The starting design was a 73-residue helical minibinder, modelled against a polymerase beta-like protein from the Patescibacteria group.

Target: MSKIKQEKLNKMKKRVKRYIEILVEDGFPVTQAYIFGSYARGDFKKYSDIDVCIVSPKLRRNWNKNEAYLWRKTLAVDHTIEPIGYSPEGFKQDFILGREIRKNGIRIV

Starting binder: MSRRERIAYILAEIFGDLKESGEMSPEASEKAERMFRELEEALEKGDPAGFRRLKRELREFFAQFYADEEENQ

Here is the predicted structure of the unmutated complex.
Amino acid sequence: MSKIKQEKLNKMKKRVKRYIEILVEDGFPVTQAYIFGSYARGDFKKYSDIDVCIVSPKLRRNWNKNEAYLWRKTLAVDHTIEPIGYSPEGFKQDFILGREIRKNGIRIV
Amino acid sequence: MSRRERIAYILAEIFGDLKESGEMSPEASEKAERMFRELEEALEKGDPAGFRRLKRELREFFAQFYADEEENQ
Repeated sequence: MSKIKQEKLNKMKKRVKRYIEILVEDGFPVTQAYIFGSYARGDFKKYSDIDVCIVSPKLRRNWNKNEAYLWRKTLAVDHTIEPIGYSPEGFKQDFILGREIRKNGIRIV
Repeated sequence: MSRRERIAYILAEIFGDLKESGEMSPEASEKAERMFRELEEALEKGDPAGFRRLKRELREFFAQFYADEEENQ
């Protein structure tokens, strides 16, 4: 990975950590979190969104409302963050995307 | 519902919240509505690059109403 891409990734990791801090401070528990997709692979482009997986017991219920909440909070931090939410059980049982994230994602929490 | 359709729904929910809060002028609301029509067109005609661009533009537009770290409140 080039020096410029590595610096971009490090900057985005800091922004993702800040996003998670804001969620937790607001009372949205986060039990696991990962960067995945192009940023985790290192093949991201100039305009690539940052795929972030958020695992939270809050996503056991009212998933539409809670996923909209996750997206709303990106607007205060970095609107290029694209969150996807899982309950802890849903994440563990997802053998397609969830497995890819667990295997190849960059663990933040 | 497809991933893009779900994203469009989420952005529409955010737009509704901003309208309800009174933080959007009528002019801003009108602009957002035009951007949503373009987003729906990109979705309908299967234009993934157009959808991605408009998703980003809408989020940039909405972000100005949530600025905590970069603008004074």

Its first helix laid Ile7, Ile10 and Ile14 along the target helix bearing Trp71, with Arg3, Arg6 and Asp17 forming salt bridges nearby. Its third helix offered Lys55, Arg56 and Arg59 to the neighboring target loops and strand.

These structures and binding effects were all computed, and experiments might tell a different story. Each variant mutated the binder and was compared with the running best, initially this design. Mutations were kept only when a variant came out ahead.

## Variant 1

Histidine in place of Arg56, phenylalanine in place of Arg59 and glutamine in place of Glu60 were predicted to weaken binding. His56 reduced a salt bridge with target Asp49 to a hydrogen bond. Phe59 rested against target Trp71 but could not reproduce arginine's hydrogen bonds, and the binder shifted.

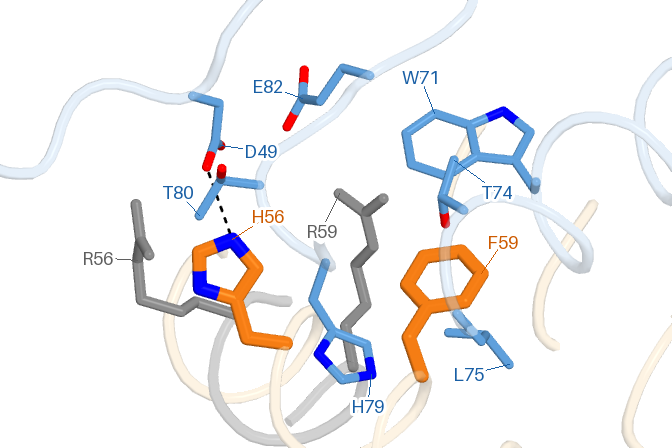
Phe59 and His56 near target Asp49 and Trp71, with old side chains gray, new ones orange and target residues blue. Only one of the repeated predictions is pictured each time, with dashes for its possible hydrogen bonds; the description keeps to bonds found in a majority of the models.

## Variant 2

Leucine in place of Lys55, aspartate in place of Arg56 and asparagine in place of Phe62 were expected to hurt badly. No reliable pose emerged. Two positive charges facing target Asp49 were gone, and the new aspartate probably repelled it.

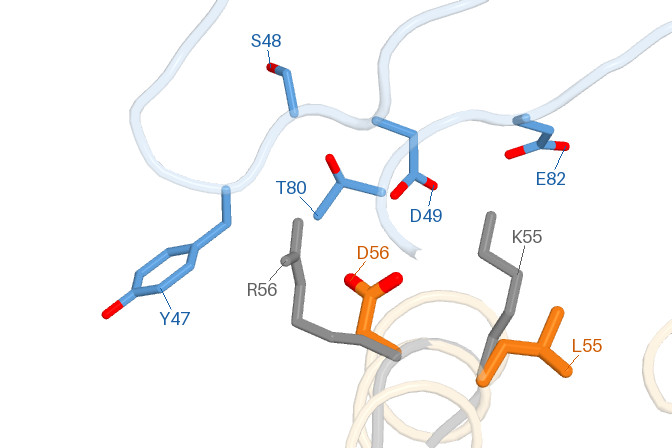
Asp56 and Leu55, overlaid on the earlier pose, near target Asp49 and Glu82.

## Variant 3

With serine in place of Arg56, proline in place of Arg59 and phenylalanine in place of Glu60, the design fell far behind in the prediction. Its placement was uncertain. Both arginines had hydrogen-bonded to the target backbone, and proline may also have distorted the helix.

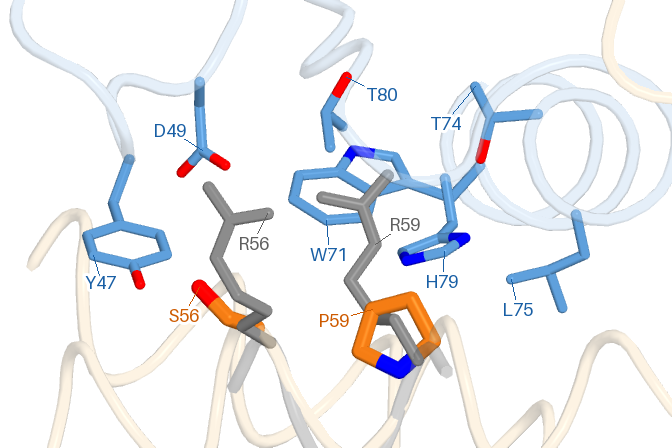
Pro59 and Ser56, overlaid on the earlier pose, near target Tyr47 and Trp71.

## Variant 4

Glutamine in place of Arg6, leucine in place of Ile10 and methionine in place of Tyr66 were predicted to be very harmful. The model could not settle the complex. The original residues had touched target Glu67, Trp71 and Leu75, respectively, so the cause could have lain in either helix.

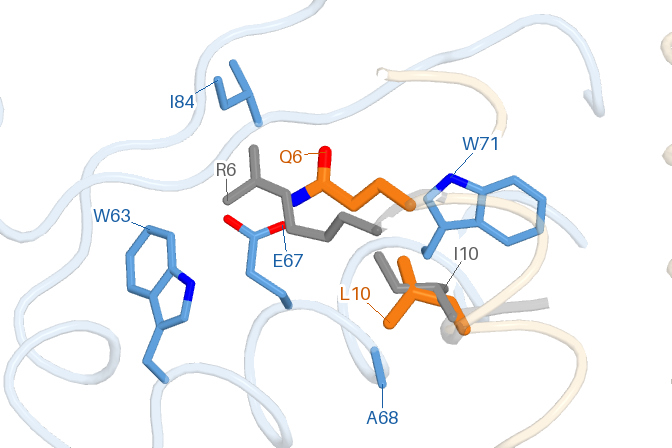
Leu10 and Gln6 near target Trp63, Glu67 and Trp71.

## Variant 5

Next came tyrosine in place of Arg3, serine in place of Arg59 and tyrosine in place of Glu69, predicted to weaken binding sharply. No convincing arrangement appeared. Serine was probably too short to reach Arg59's partners, target Thr74 and the backbone of His79 and Ile81.

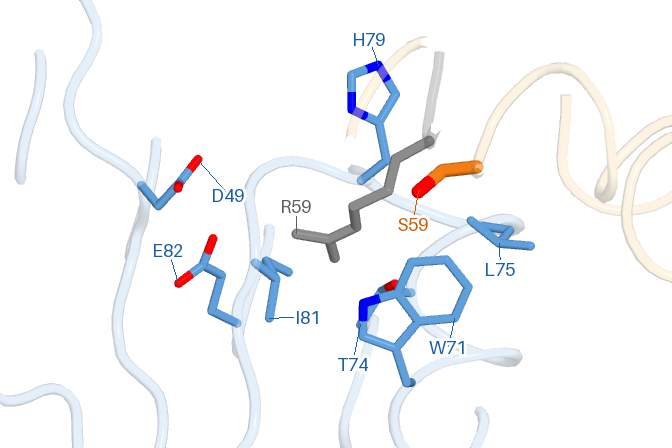
Ser59 near target Thr74, His79 and Ile81.

## Variant 6

Asparagine in place of Arg3, lysine in place of Arg6 and tryptophan in place of Glu69 came out behind in the prediction. Neither Asn3 nor Lys6 held a steady contact, giving up salt bridges to target Glu82 and Glu67. Trp69 only grazed target Ala76, and binder Arg56 lost its salt bridge too.

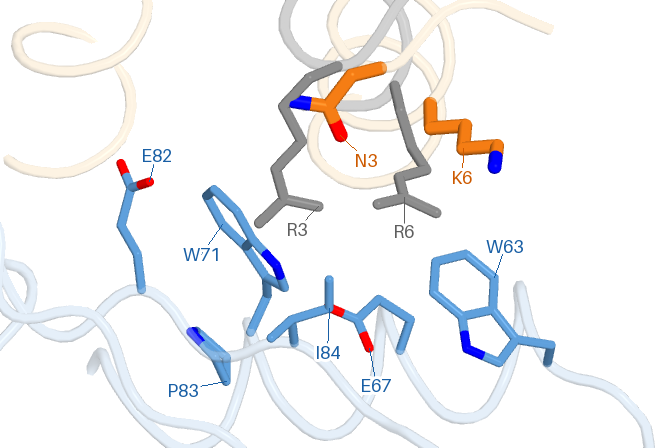
Lys6 and Asn3 near target Glu67 and Glu82.

## Variant 7

Isoleucine in place of Arg56, glutamine in place of Glu60 and asparagine in place of Phe62 were expected to hurt considerably. The docking was unresolved. Isoleucine could not pair with target Asp49, and losing Phe62, which had hardly met the target, may have loosened the binder's own core.

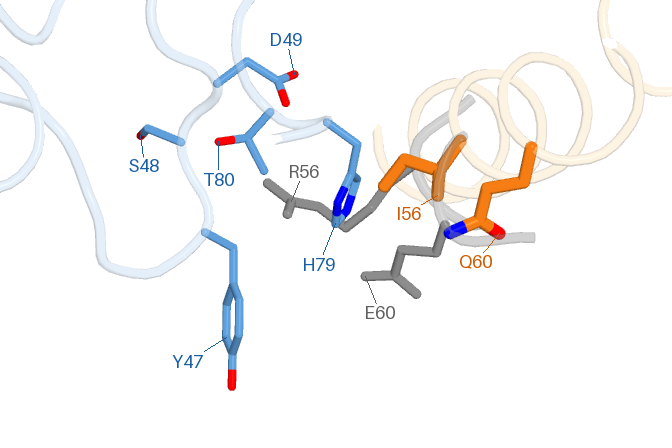
Ile56 and Gln60 near target Tyr47, Asp49 and His79.

## Variant 8

Binding was predicted to weaken greatly with methionine in place of Arg3, methionine in place of Ile10 and histidine in place of Lys55. No pose could be trusted. Both charged partners of target Glu82 had been removed, and a flexible chain may have suited target Trp71 less than compact isoleucine.

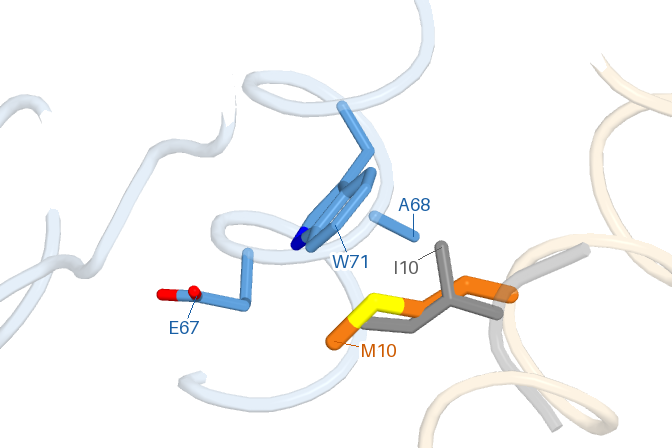
Met10 near target Ala68 and Trp71.

## Variant 9

Glutamate in place of Arg3, tyrosine in place of Ile14 and histidine in place of Asp17 were predicted to be strongly harmful. The binder found no clear seat. Reversing the charge beside target Glu82 plausibly contributed, though both contacts with target Arg72 were also at stake.

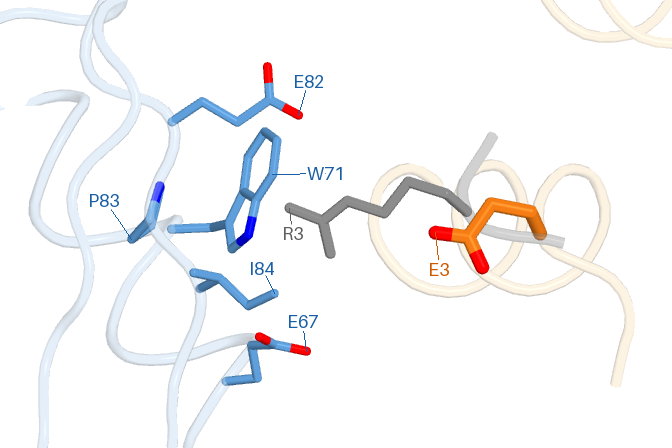
Glu3, overlaid on the earlier pose, near target Glu67 and Glu82.

## Variant 10

Methionine in place of Arg56, tyrosine in place of Arg59 and serine in place of Ala63 came out far behind in the prediction. The pose was doubtful. Long side chains remained, but without arginine's charge and multiple hydrogen-bond donors they probably matched the target's loops poorly.

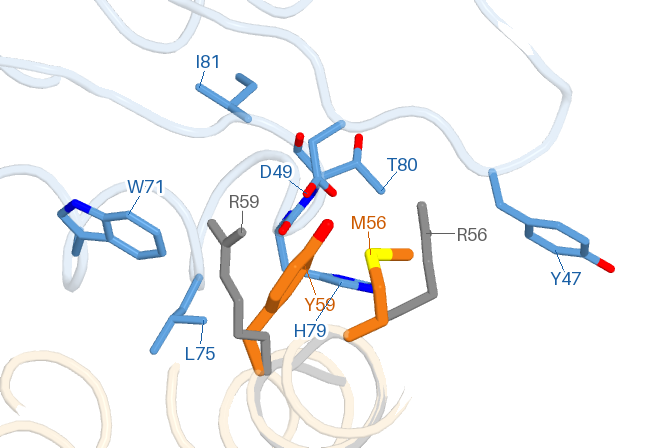
Tyr59 and Met56, overlaid on the earlier pose, near target Asp49 and His79.

## Variant 11

Glutamine in place of Arg6, valine in place of Ala8 and arginine in place of Pro26 were predicted to strengthen binding, giving a new running best. Gln6 stayed against target Trp63 without the salt bridge to Glu67, while Val8 and Arg26 made no steady contact. Binder Tyr9 and Glu13 gained packing against target Asn64 and Ala68, and Ile14 left target Leu75. The first helix may have settled differently. Since Gln6 also appeared in variant 4, it was no guarantee of improvement.

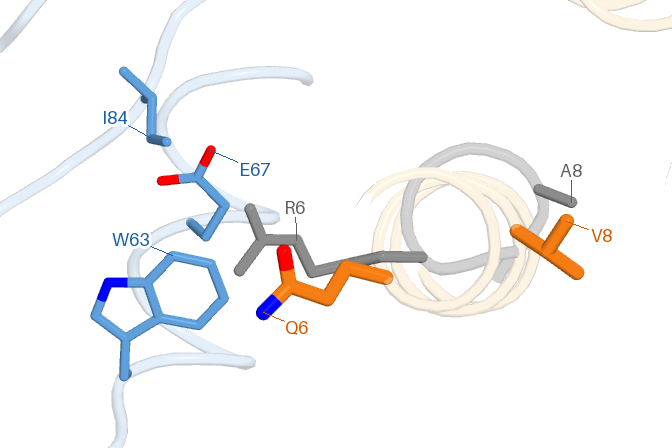
Gln6 and Val8, with target Trp63 and Glu67.

## Variant 12

Tyrosine in place of Arg3, glutamate in place of Gln6 and tyrosine in place of Arg59 were expected to hurt severely. No dependable complex formed in the model. In the running best, Arg3 now bridged to target Glu67, so this variant removed that partner and put a negative charge nearby.

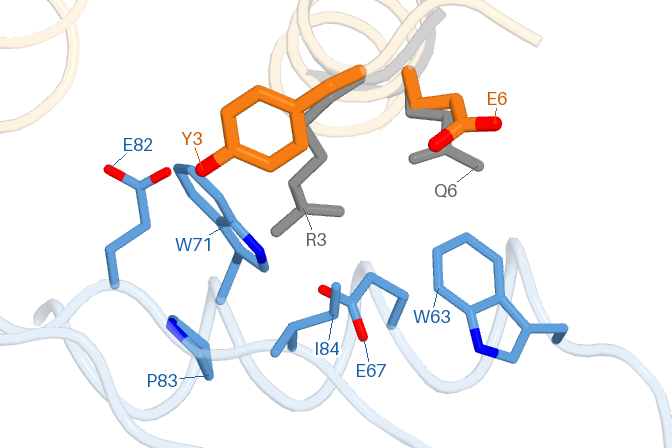
Tyr3 and Glu6, overlaid on the earlier pose, near target Trp63 and Glu67.

## Variant 13

Phenylalanine in place of Tyr9, tyrosine in place of Asp17 and valine in place of Phe65 were expected to help, and joined the running best. Phe9 kept the contact with target Asn64, and Val65 had no steady partner. Tyr17 traded a salt bridge for packing against target Arg72. Aromatic rings can lie favorably along arginine, though this mutation was never tested alone.

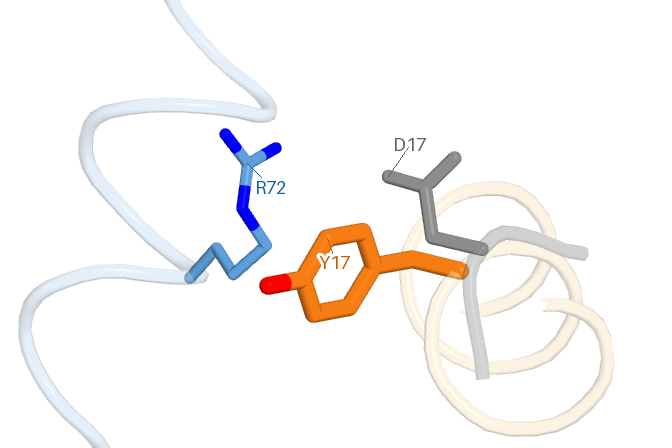
Tyr17 beside target Arg72.

## Variant 14

Leucine in place of Ile7, phenylalanine in place of Leu11 and lysine in place of Ile14 were predicted to weaken binding substantially. The binder's position became unclear. All three original residues had packed against target Trp71, suggesting a close fit, and lysine brought a like charge toward target Arg72.

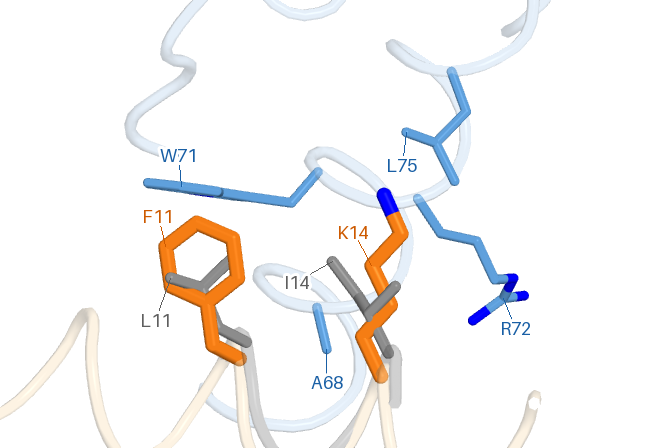
Lys14 and Phe11, overlaid on the earlier pose, near target Trp71 and Arg72.

## Variant 15

Tyrosine in place of Arg59, threonine in place of Glu60 and tryptophan in place of Tyr66 landed far behind in the prediction. Tyr59 hydrogen-bonded to target Thr74 but missed the backbone, and Thr60 left target His79. Trp66 reached target Trp71 and Arg72, yet the binder shifted and Arg3 exchanged its partners for target Asp51. The added aromatic packing apparently could not compensate.

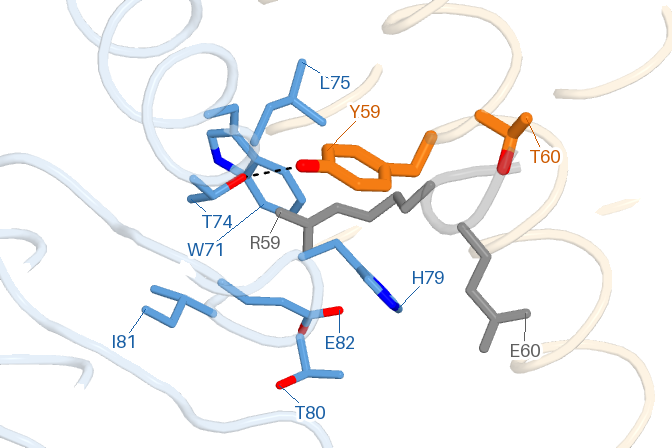
Tyr59 and Thr60 near target Thr74 and His79.

## Variant 16

Alanine in place of Glu30, leucine in place of Phe36 and alanine in place of Glu60 were predicted to be helpful, and were carried forward. Ala60 touched target His79 as glutamate had, while the other two, in the second helix, made no steady target contact. The contacts did not explain the gain.

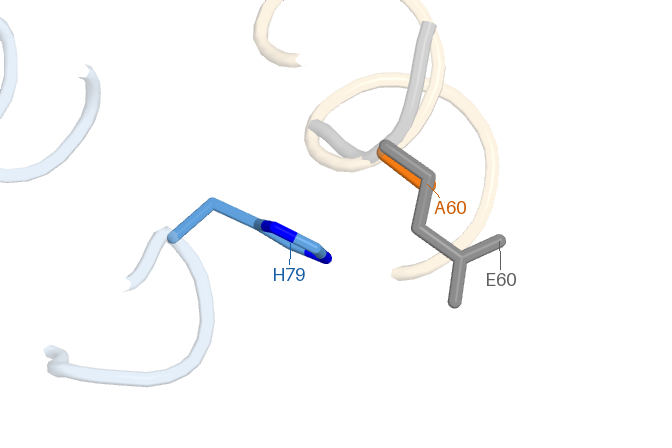
Ala60 beside target His79.

## Variant 17

Asparagine in place of Ser25, lysine in place of Ser29 and leucine in place of Tyr66 were expected to hurt markedly. Only position 66 touched the target, where leucine met Arg72 instead of Leu75 and Ala76. The binder moved and Arg3 again lost its original contacts, suggesting that Tyr66 helped hold the alignment.

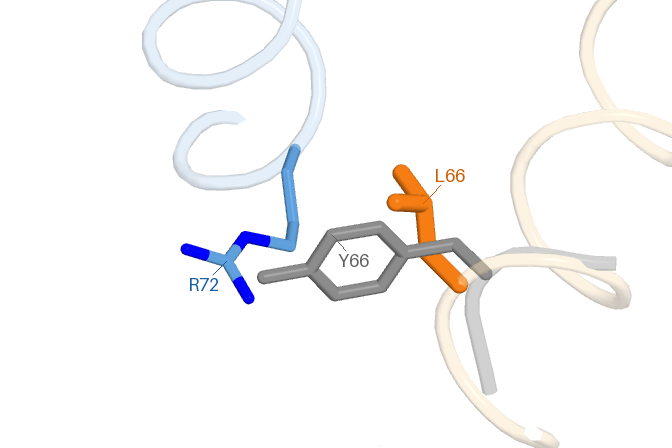
Leu66 near target Arg72, with the old binder overlaid on the new pose.

## Variant 18

Phenylalanine in place of Arg3, tyrosine in place of Phe9 and leucine in place of Ile10 were predicted to be very harmful. No credible pose was found. Tyr9 had been tolerated earlier, so suspicion fell on Arg3's lost polar contacts and the altered packing against target Trp71.

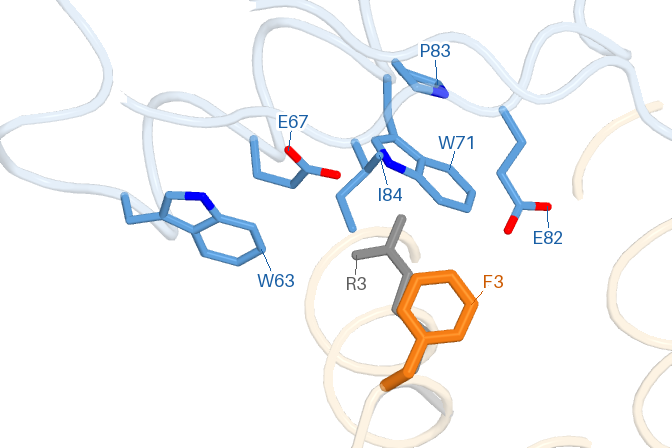
Phe3, overlaid on the earlier pose, near target Glu67 and Pro83.

## The overall best

Variant 16 was the best design, combining its mutations with those of variants 11 and 13. It came out far ahead of the start in the prediction, with a confidently modelled interface.

Final binder: MSRREQIVFILAEIFGYLKESGEMSREASAKAERMLRELEEALEKGDPAGFRRLKRELRAFFAQVYADEEENQ

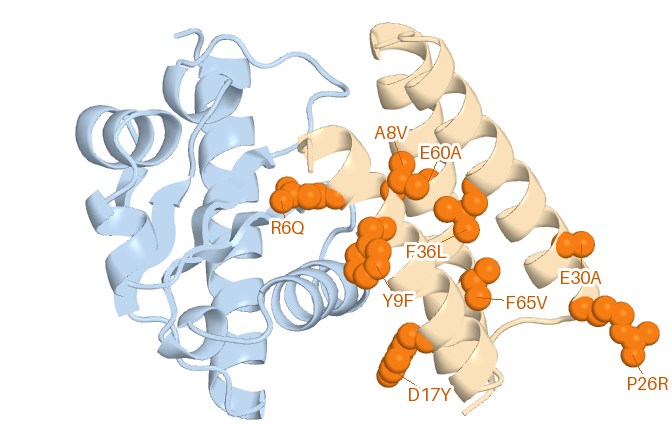
The final complex, with the target pale blue, the binder pale orange and mutated side chains as orange spheres.

Because mutations always came in groups, the lessons for single positions remained inferences. The predictions favored aliphatic side chains at binder positions 7, 10, 11 and 14 around target Trp71, and tyrosine at 66 against target Leu75 and Ala76. They also favored Arg3 reaching target Glu67 and the Pro83 backbone, Lys55 pairing with target Asp49 and Glu82, and Arg59 hydrogen-bonding to target Thr74 and the His79 and Ile81 backbone. Every variant that replaced Arg56 fell behind too, although it was not among the final contacts.

The edges accepted glutamine at binder position 6, aromatic rings at 9 and 17, and alanine at 60. Above all, the predictions favored keeping the basic anchors and the fit around target Trp71, and avoiding aromatic stand-ins for those arginines, proline within the third helix, and like charges across the interface.